# Substitutions in a nanobody against a rhodanese-like domain

The starting design was a 116-residue nanobody modelled against the rhodanese-like domain of a putative sulphurtransferase from Ichthyocystis.

Target sequence: MKQLLPRQLKNWLDDPNVEKPILIDIRSAEEFELCSIPNSISVPDDSIYDFYHSLDPYLPMVVVCHGFDRSVSVALFLERKGFLNVSVLIGGIDAWAMRVDQTMPRYK

Starting nanobody: QVQLQESGGGLVQPGGSLRLSCAASGDVSSIILMGWYRQSPGKQRELVATISRGGNTFHVYSVKGRFTISRENAKNAWYLQMNSLKPEDTGVYYCHAYLRGGRHSWGQGTQVTVSS

Co-folded model of the target and the binder:
């Protein structure tokens, strides 16, 4: 999988000439309601291990968690299932709030 | 832009069935993923089922085996067949489309009430 810094993801989302990734937020529903990257799809907890059946494996996607480690595990699972364009967000939504959107609440 | 219109909600007894329909219009070729969400009283809107253009489906565990999402590409429509309905299934059901360009489109919602 590709590993993206928050600024790299922001540049991708802001580029009008490139197909935007599907943002898959795997945090709990409660965490998603507290804050989320705009236009993310909430797929909380273990739902991702069934939800992936409904996704086109050619579509670019970014897995987002609070930090990093669980997003890497999910991305490896998706790659084993034949997904070709999986990325993870380095430092998760916490790093996004720090580097890209300082108005976003941060939590532990 | 994509506009979505739901139909098929209503009042039904426990164990009954309903079929929800969603019709899409506008830039329908931009639709990447189709789905149904629901919002129960006092709770957040939650995913119920999704279907891809290729026909691959996902159903949340609480409805698996009872609800079936399907689609009809020629009509730009998708459906939720709801069988063995329970009071816990009561809520407002929204059809949903995830669009090329990262946007979501939502219907206005249709009420489903399961009670005796």
């Amino acid at each position: 999988m590709k590993q993206l810094l928050p600024r790299q993801l922001k540049n991708w989302l802001d580029d009008p000439n490139v197909e935007k990734p599907i943002l898959i937020d795997i945090r709990s529903a409660e965490e998603f309601e507290l804050c989320s990257i705009p236009n993310s799809i909430s797929v909380p907890d273990d739902s991702i291990y069934d939800f992936y059946h409904s996704l086109d494996p050619y579509l670019p996607m970014v897995v987002v968690c609070h930090g990093f480690d669980r997003s890497v595990s999910v991305a490896l699972f998706l790659e084993r299932k034949g997904f070709l364009n999986v990325s993870v967000l380095i430092g998760g939504i916490d790093a996004w709030a720090m580097r890209v959107d300082q108005t976003m609440p941060r939590y532990k | 832009q994509v506009q979505l219109q739901e139909s098929g909600g209503g009042l039904v007894q426990p164990g009954g069935s309903l079929r929800l329909s969603c019709a899409a219009s506008g830039d329908v070729s931009s639709i990447i993923l189709m789905g149904w969400y629901r919002q129960s009283p006092g709770k957040q809107r939650e995913l119920v089922a999704t279907i891809s253009r290729g026909g691959n489906t996902f159903h949340v565990y609480s409805v698996k085996g009872r609800f079936t999402i399907s689609r009809e590409n020629a009509k730009n429509a998708w459906y939720l067949q709801m069988n063995s309905l329970k009071p816990e299934d009561t809520g407002v059901y929204y059809c949903h489309a995830y669009l090329r360009g990262g946007r979501h489109s939502w219907g206005q919602g249709t009420q489903v009430t399961v009670s005796s």

Residues are numbered sequentially along each chain, not by an antibody scheme. The nanobody's CDR1 rested on target Ser54 and Leu59, CDR2 on helical Asp50, Phe51 and Ser54, and CDR3 on Ile22, Asn39 and Ile41. Its framework reached target Glu33 and Phe51. All structures and binding outcomes were computed, and none was measured.

## Trial 1: Y98F

Binder Tyr98, in CDR3, lay against target Ile22 and Ile41. Removing its hydroxyl was predicted to diminish binding greatly. The variant could not be placed reliably, and the original contacts, which included no hydrogen bond from that hydroxyl, did not explain the loss.

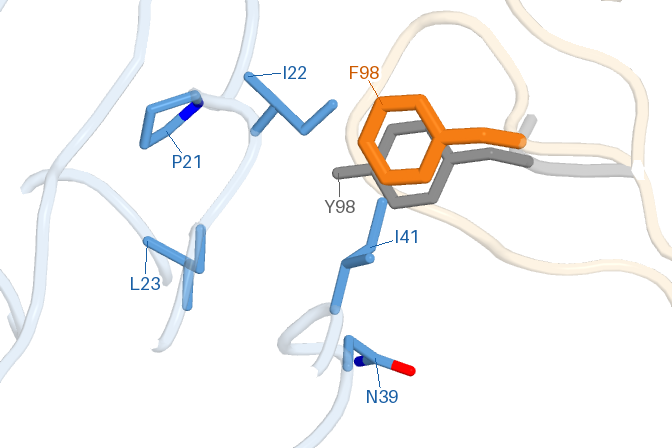
Y98F near target Ile22 and Ile41, with the old side chain gray, the new one orange and target residues blue. These views use one predicted model apiece and draw its polar contacts as dashes; the text follows the consensus of the predictions, so the two can differ.

## Trial 2: L33I+G101Y

Binder Leu33, in CDR1, rested on target Ser54, while Gly101, in CDR3, grazed target Lys20. Replacing both was expected to hurt badly. No dependable pose emerged; either isoleucine's branching near the backbone or tyrosine's bulk may have disturbed a loop.

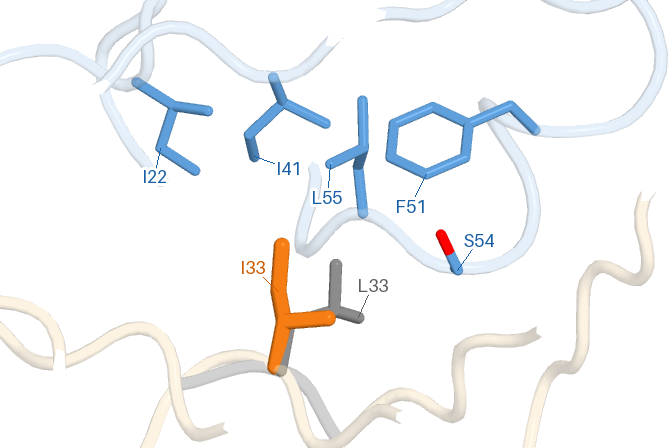
L33I beside target Phe51, Ser54 and Leu55.

## Trial 3: S52N+F58Y

In the binder's CDR2, Ser52 contacted target Ser54, and Phe58 lay against target Asp50 and Phe51. The pair of substitutions was predicted to boost binding greatly, giving the best design so far.

Asn52 kept the packing and added hydrogen bonds to target Asp56 and the Ser54 backbone, while Tyr58 retained its predecessor's partners. The longer amide plausibly reached polar groups that serine could not, although neither substitution was tested alone.

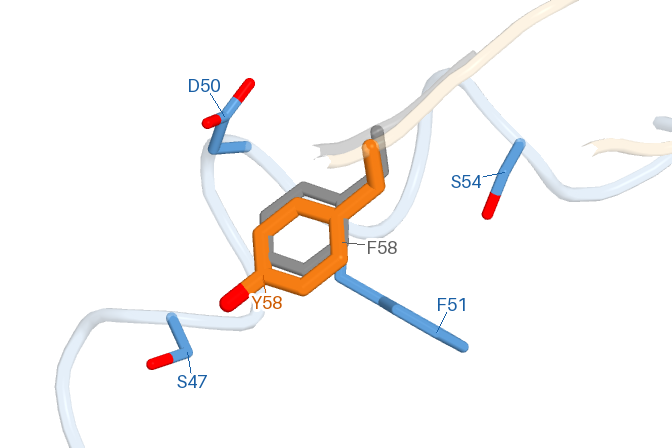
F58Y beside target Asp50 and Phe51.

## Trial 4: N56R+R103L

With S52N+F58Y carried forward, binder Asn56, in CDR2, brushed target His53 and Ser54, and Arg103, in CDR3, skimmed target Asn39. The modelled interaction became much weaker on replacing them. Arg56 packed against target His53 and hydrogen-bonded to it, whereas Leu103 found no lasting partner. Either change could have been responsible.

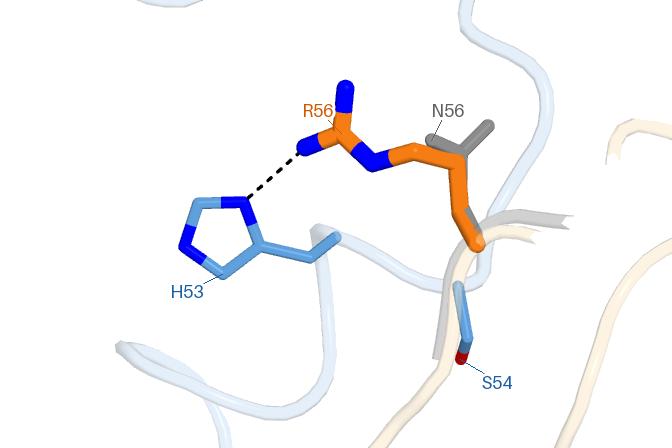
N56R beside target His53 and Ser54.

## Trial 5: N56R

Binder Asn56, lightly touching target His53 and Ser54, was now changed alone. This was predicted to be strongly deleterious. Arg56 leaned on target His53, and binder Tyr98 gained a hydrogen bond to the target's Ile22 backbone. These gains did not explain the loss; perhaps the CDR2 turn accommodated asparagine better than a long, charged side chain.

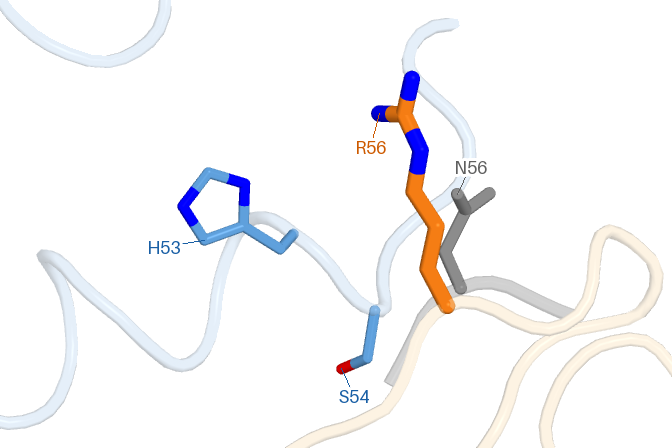
N56R with target His53 and Ser54.

## Trial 6: I32R+H104Q

Binder Ile32, in CDR1, now only grazed target Ile22 and Leu59; His104, in CDR3, packed against target Asn39 and hydrogen-bonded to its backbone. The substitutions were predicted to destabilize the complex severely.

Gln104 preserved histidine's contacts. Arg32 rested on target Leu59 and formed a salt bridge with Glu19, but binder Arg100 lost its own bridge to that glutamate, suggesting that the arginines competed for it.

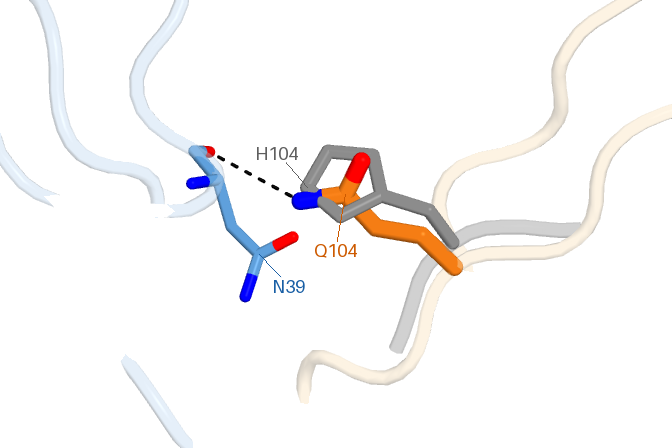
H104Q at target Asn39, with the old binder laid onto the new pose.

## Trial 7: N56R+H104Q

Binder Asn56 bordered target His53 and Ser54, and His104 held target Asn39. Changing them together was expected to hurt considerably. Arg56 hydrogen-bonded to target His53, Gln104 maintained the Asn39 contacts, and binder Tyr98 gained a hydrogen bond to the target's Pro21 backbone. N56R alone could have accounted for the loss, leaving glutamine's effect unresolved.

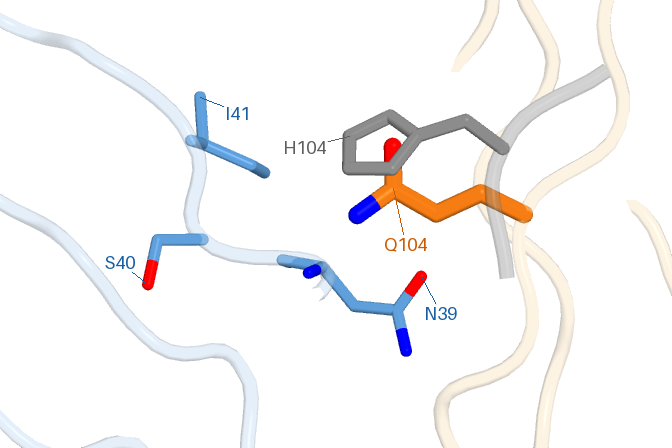
H104Q beside target Asn39, Ser40 and Ile41.

## Trial 8: N56T+G102L

Both binder residues were peripheral, Asn56 brushing target His53 and Ser54 and CDR3's Gly102 brushing target Asn39. Predicted binding diminished sharply with threonine and leucine in their places. The model settled on no reliable arrangement. Asparagine and glycine both tolerate unusual backbone angles, so either replacement might have strained its loop.

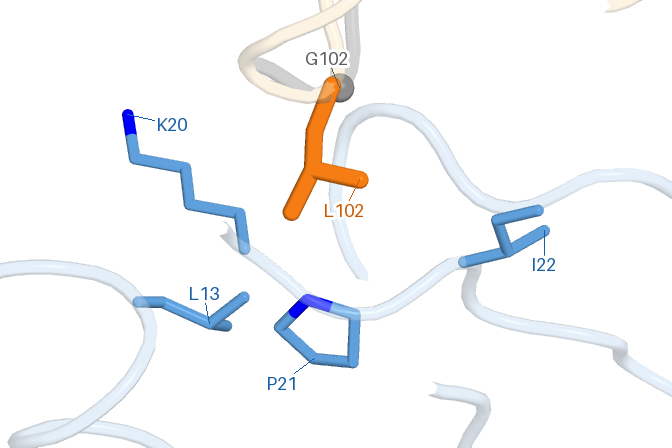
G102L near target Lys20, Pro21 and Ile22, with the variant laid onto the earlier design's pose.

## Trial 9: G102I

Binder Gly102, in marginal contact with target Asn39, became isoleucine. The modelled interaction grew far weaker. Ile102 nevertheless packed against target Lys20 and hydrogen-bonded through its backbone to Asn39. The cost may have come from forcing a bulky residue into a turn that relied on glycine's flexibility.

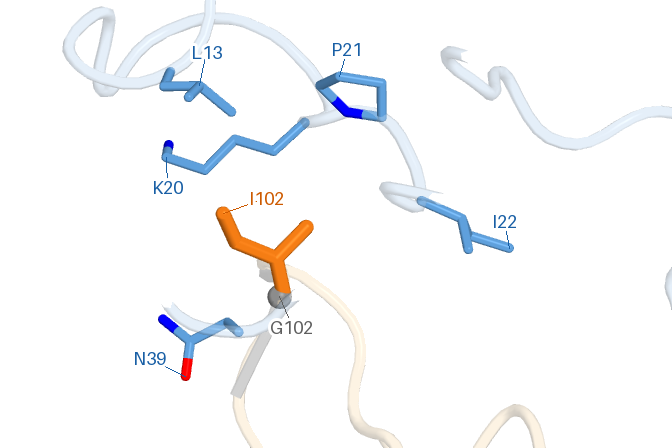
G102I among target Lys20, Pro21 and Asn39.

## Trial 10: N56R+H104S

Arginine replaced binder Asn56, beside target His53 and Ser54, and serine replaced His104, on target Asn39. The combination was predicted to be highly deleterious.

Arg56 packed against target His53 and hydrogen-bonded to its backbone, while binder Tyr98 bonded to the target's Pro21 backbone. Ser104 made a backbone hydrogen bond to Asn39 but lacked histidine's packing, which may have added to the cost of N56R.

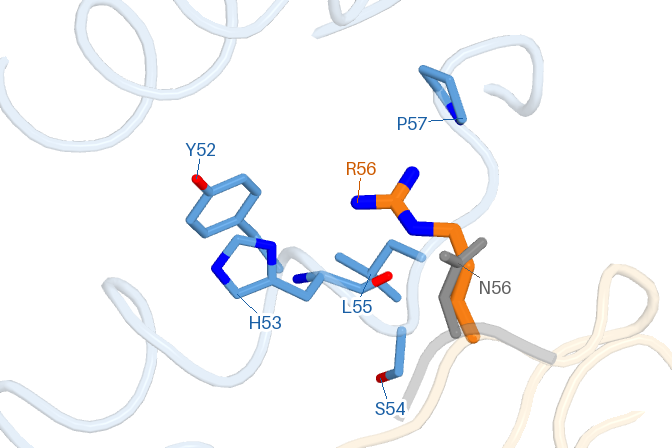
N56R near target His53, Ser54 and Pro57.

## Trial 11: N52Q+Y98P

Binder Asn52 hydrogen-bonded to target Asp56 and the Ser54 backbone, and Tyr98 covered target Ile22 and Ile41. These substitutions were predicted to destabilize the complex greatly. No trustworthy pose was found. Glutamine may have overreached asparagine's partners, or proline, lacking both an aromatic ring and a backbone NH, may have disrupted CDR3.

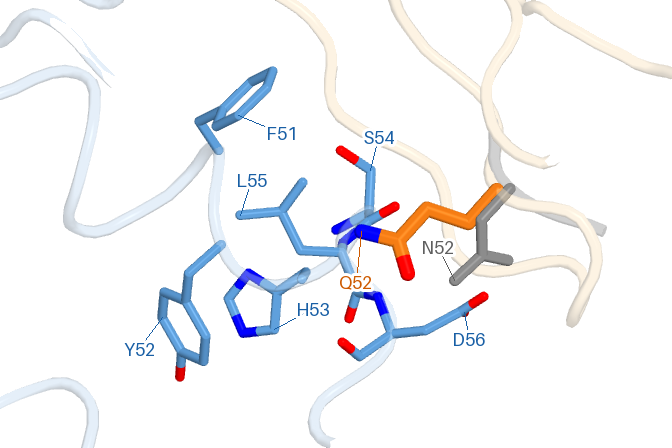
N52Q near target Ser54 and Asp56, with the variant laid onto the earlier design's pose.

## Trial 12: T50P+T57S

In the binder's CDR2, Thr50 hydrogen-bonded to target Ser54, and Thr57 skimmed target His53 and Ser54. The pair of changes was expected to hurt substantially.

Pro50 packed against target Phe51 and Ser54 without the hydrogen bond, Ser57 stayed peripheral, and binder Lys64 lost its salt bridge to target Asp50. Proline, which can distort a strand, seemed the likelier cause but was not isolated.

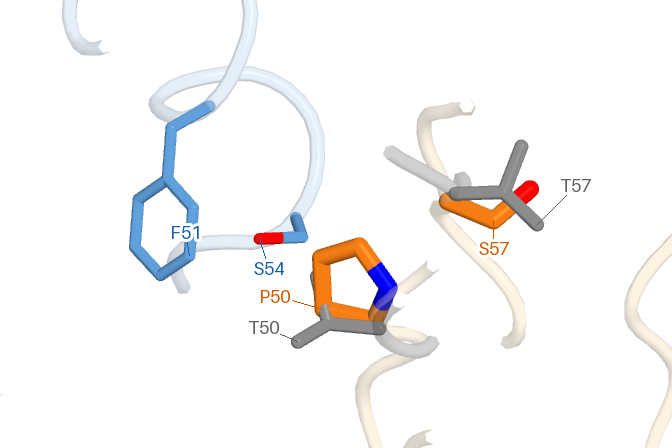
T50P+T57S beside target Phe51 and Ser54.

## Trial 13: T50Y+G102Y

Tyrosines replaced binder Thr50, hydrogen-bonded to target Ser54, and Gly102, at the edge of target Asn39. Binding was predicted to diminish steeply. The nanobody could not be positioned with confidence, possibly because one or both sites had too little room for a ring.

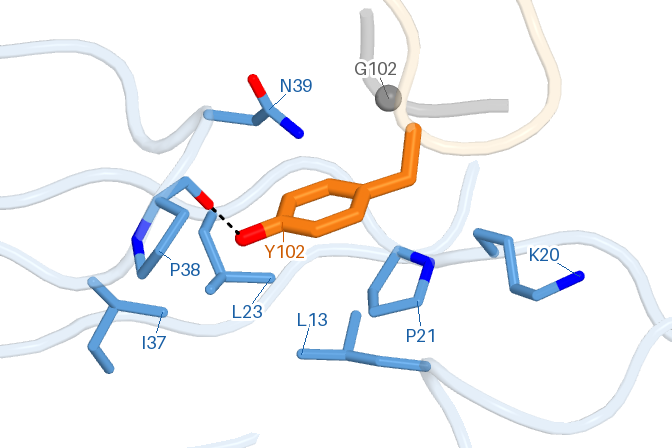
G102Y near target Lys20, Pro38 and Asn39.

## Trial 14: G101S

Binder Gly101 made only glancing contact with target Lys20. Serine there was predicted to be beneficial, and the variant became the best design so far. Ser101 touched Lys20 just as lightly, so the contacts did not explain the gain. A small polar side chain may have steadied CDR3 without crowding it.

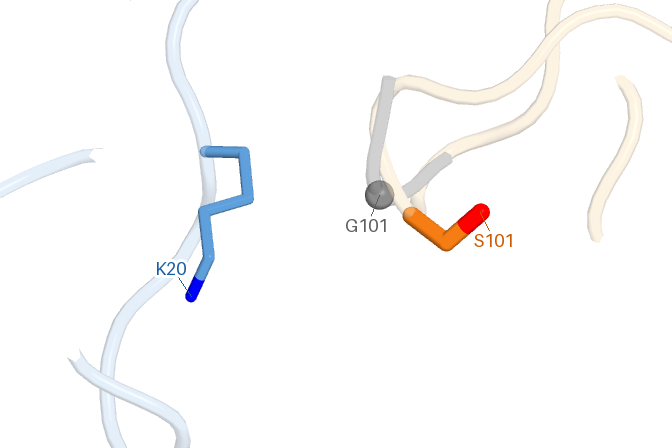
G101S beside target Lys20.

## Trial 15: Y98V+H104S

With G101S retained, binder Tyr98 lay on target Ile22 and Ile41, and His104 engaged target Asn39 and Ile41. The modelled interaction got weaker when both were shortened.

Val98 reached only Ile41, and Ser104 made just a backbone hydrogen bond to Asn39. Binder Ile32 and Thr50 gained packing against target Ile22 and Phe51, respectively, apparently too little to replace the rings.

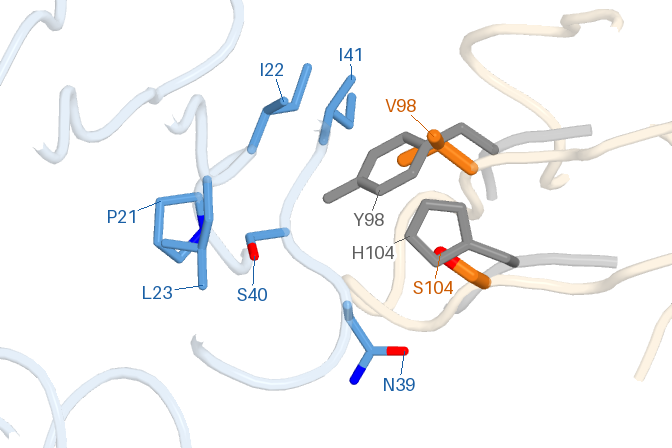
Y98V+H104S near target Ile22, Asn39 and Ile41.

## Trial 16: T50Q+Y98F

Binder Thr50 hydrogen-bonded to target Ser54, while Tyr98 rested on target Ile22 and Ile41. Substituting both was predicted to be roughly neutral, and the pair was not carried forward.

The nanobody adopted a different pose, with Gln50 hydrogen-bonded to the target's Ser42 backbone and Phe98 against Ile22 and Ile41. This rearrangement may have offset the large penalty predicted for Y98F in the starting design, though the intervening substitutions could also have contributed.

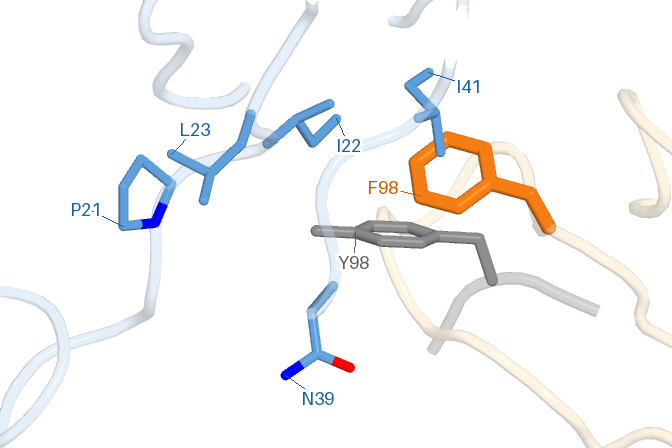
Y98F beside target Ile22 and Ile41.

## The final design: S52N+F58Y+G101S

The best design overall came from trial 14. Its interface was modelled with confidence, and it was predicted to bind far more strongly than the starting nanobody.

Final sequence: QVQLQESGGGLVQPGGSLRLSCAASGDVSSIILMGWYRQSPGKQRELVATINRGGNTYHVYSVKGRFTISRENAKNAWYLQMNSLKPEDTGVYYCHAYLRSGRHSWGQGTQVTVSS

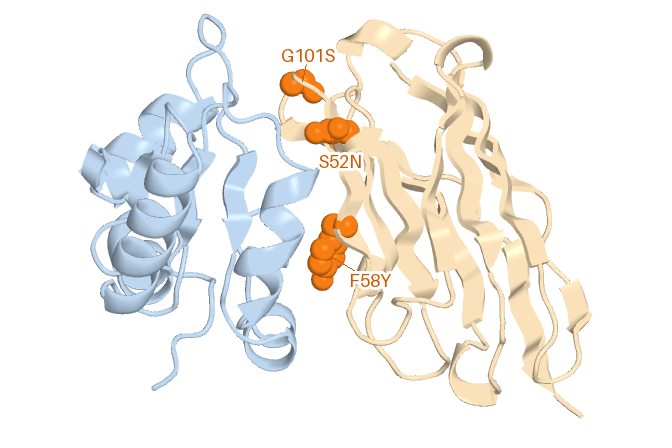
The whole final complex, with the target pale blue, the binder pale orange and side chains differing from the start as orange spheres.

The predictions favored a binder with compact polar side chains around target Ser54: Thr50 hydrogen-bonding to that serine and Asn52 to its backbone, with Leu33 packed alongside. The bond from Asn52 to target Asp56 did not persist in the final model. Rings were favored on either side, with binder Tyr58 on target Asp50 and Phe51, Tyr98 on Ile22 and Ile41, and His104 on Asn39 and Ile41. Binder Ile32, Gln44 and Leu47 added packing, while Lys64 and Arg100 supplied positive charges for target Asp50 and Glu19, respectively.

At the binder's periphery, the predictions favored serine at 101, glycine at 102 and asparagine at 56. They argued directly against Arg56 and Ile102 and, less certainly because the substitutions were paired, against proline at 50 or 98, small residues at 98 and 104, and a second arginine competing for target Glu19. Preserving the central contacts and keeping their neighbours small served the modelled complex better than reaching for new contacts with larger side chains.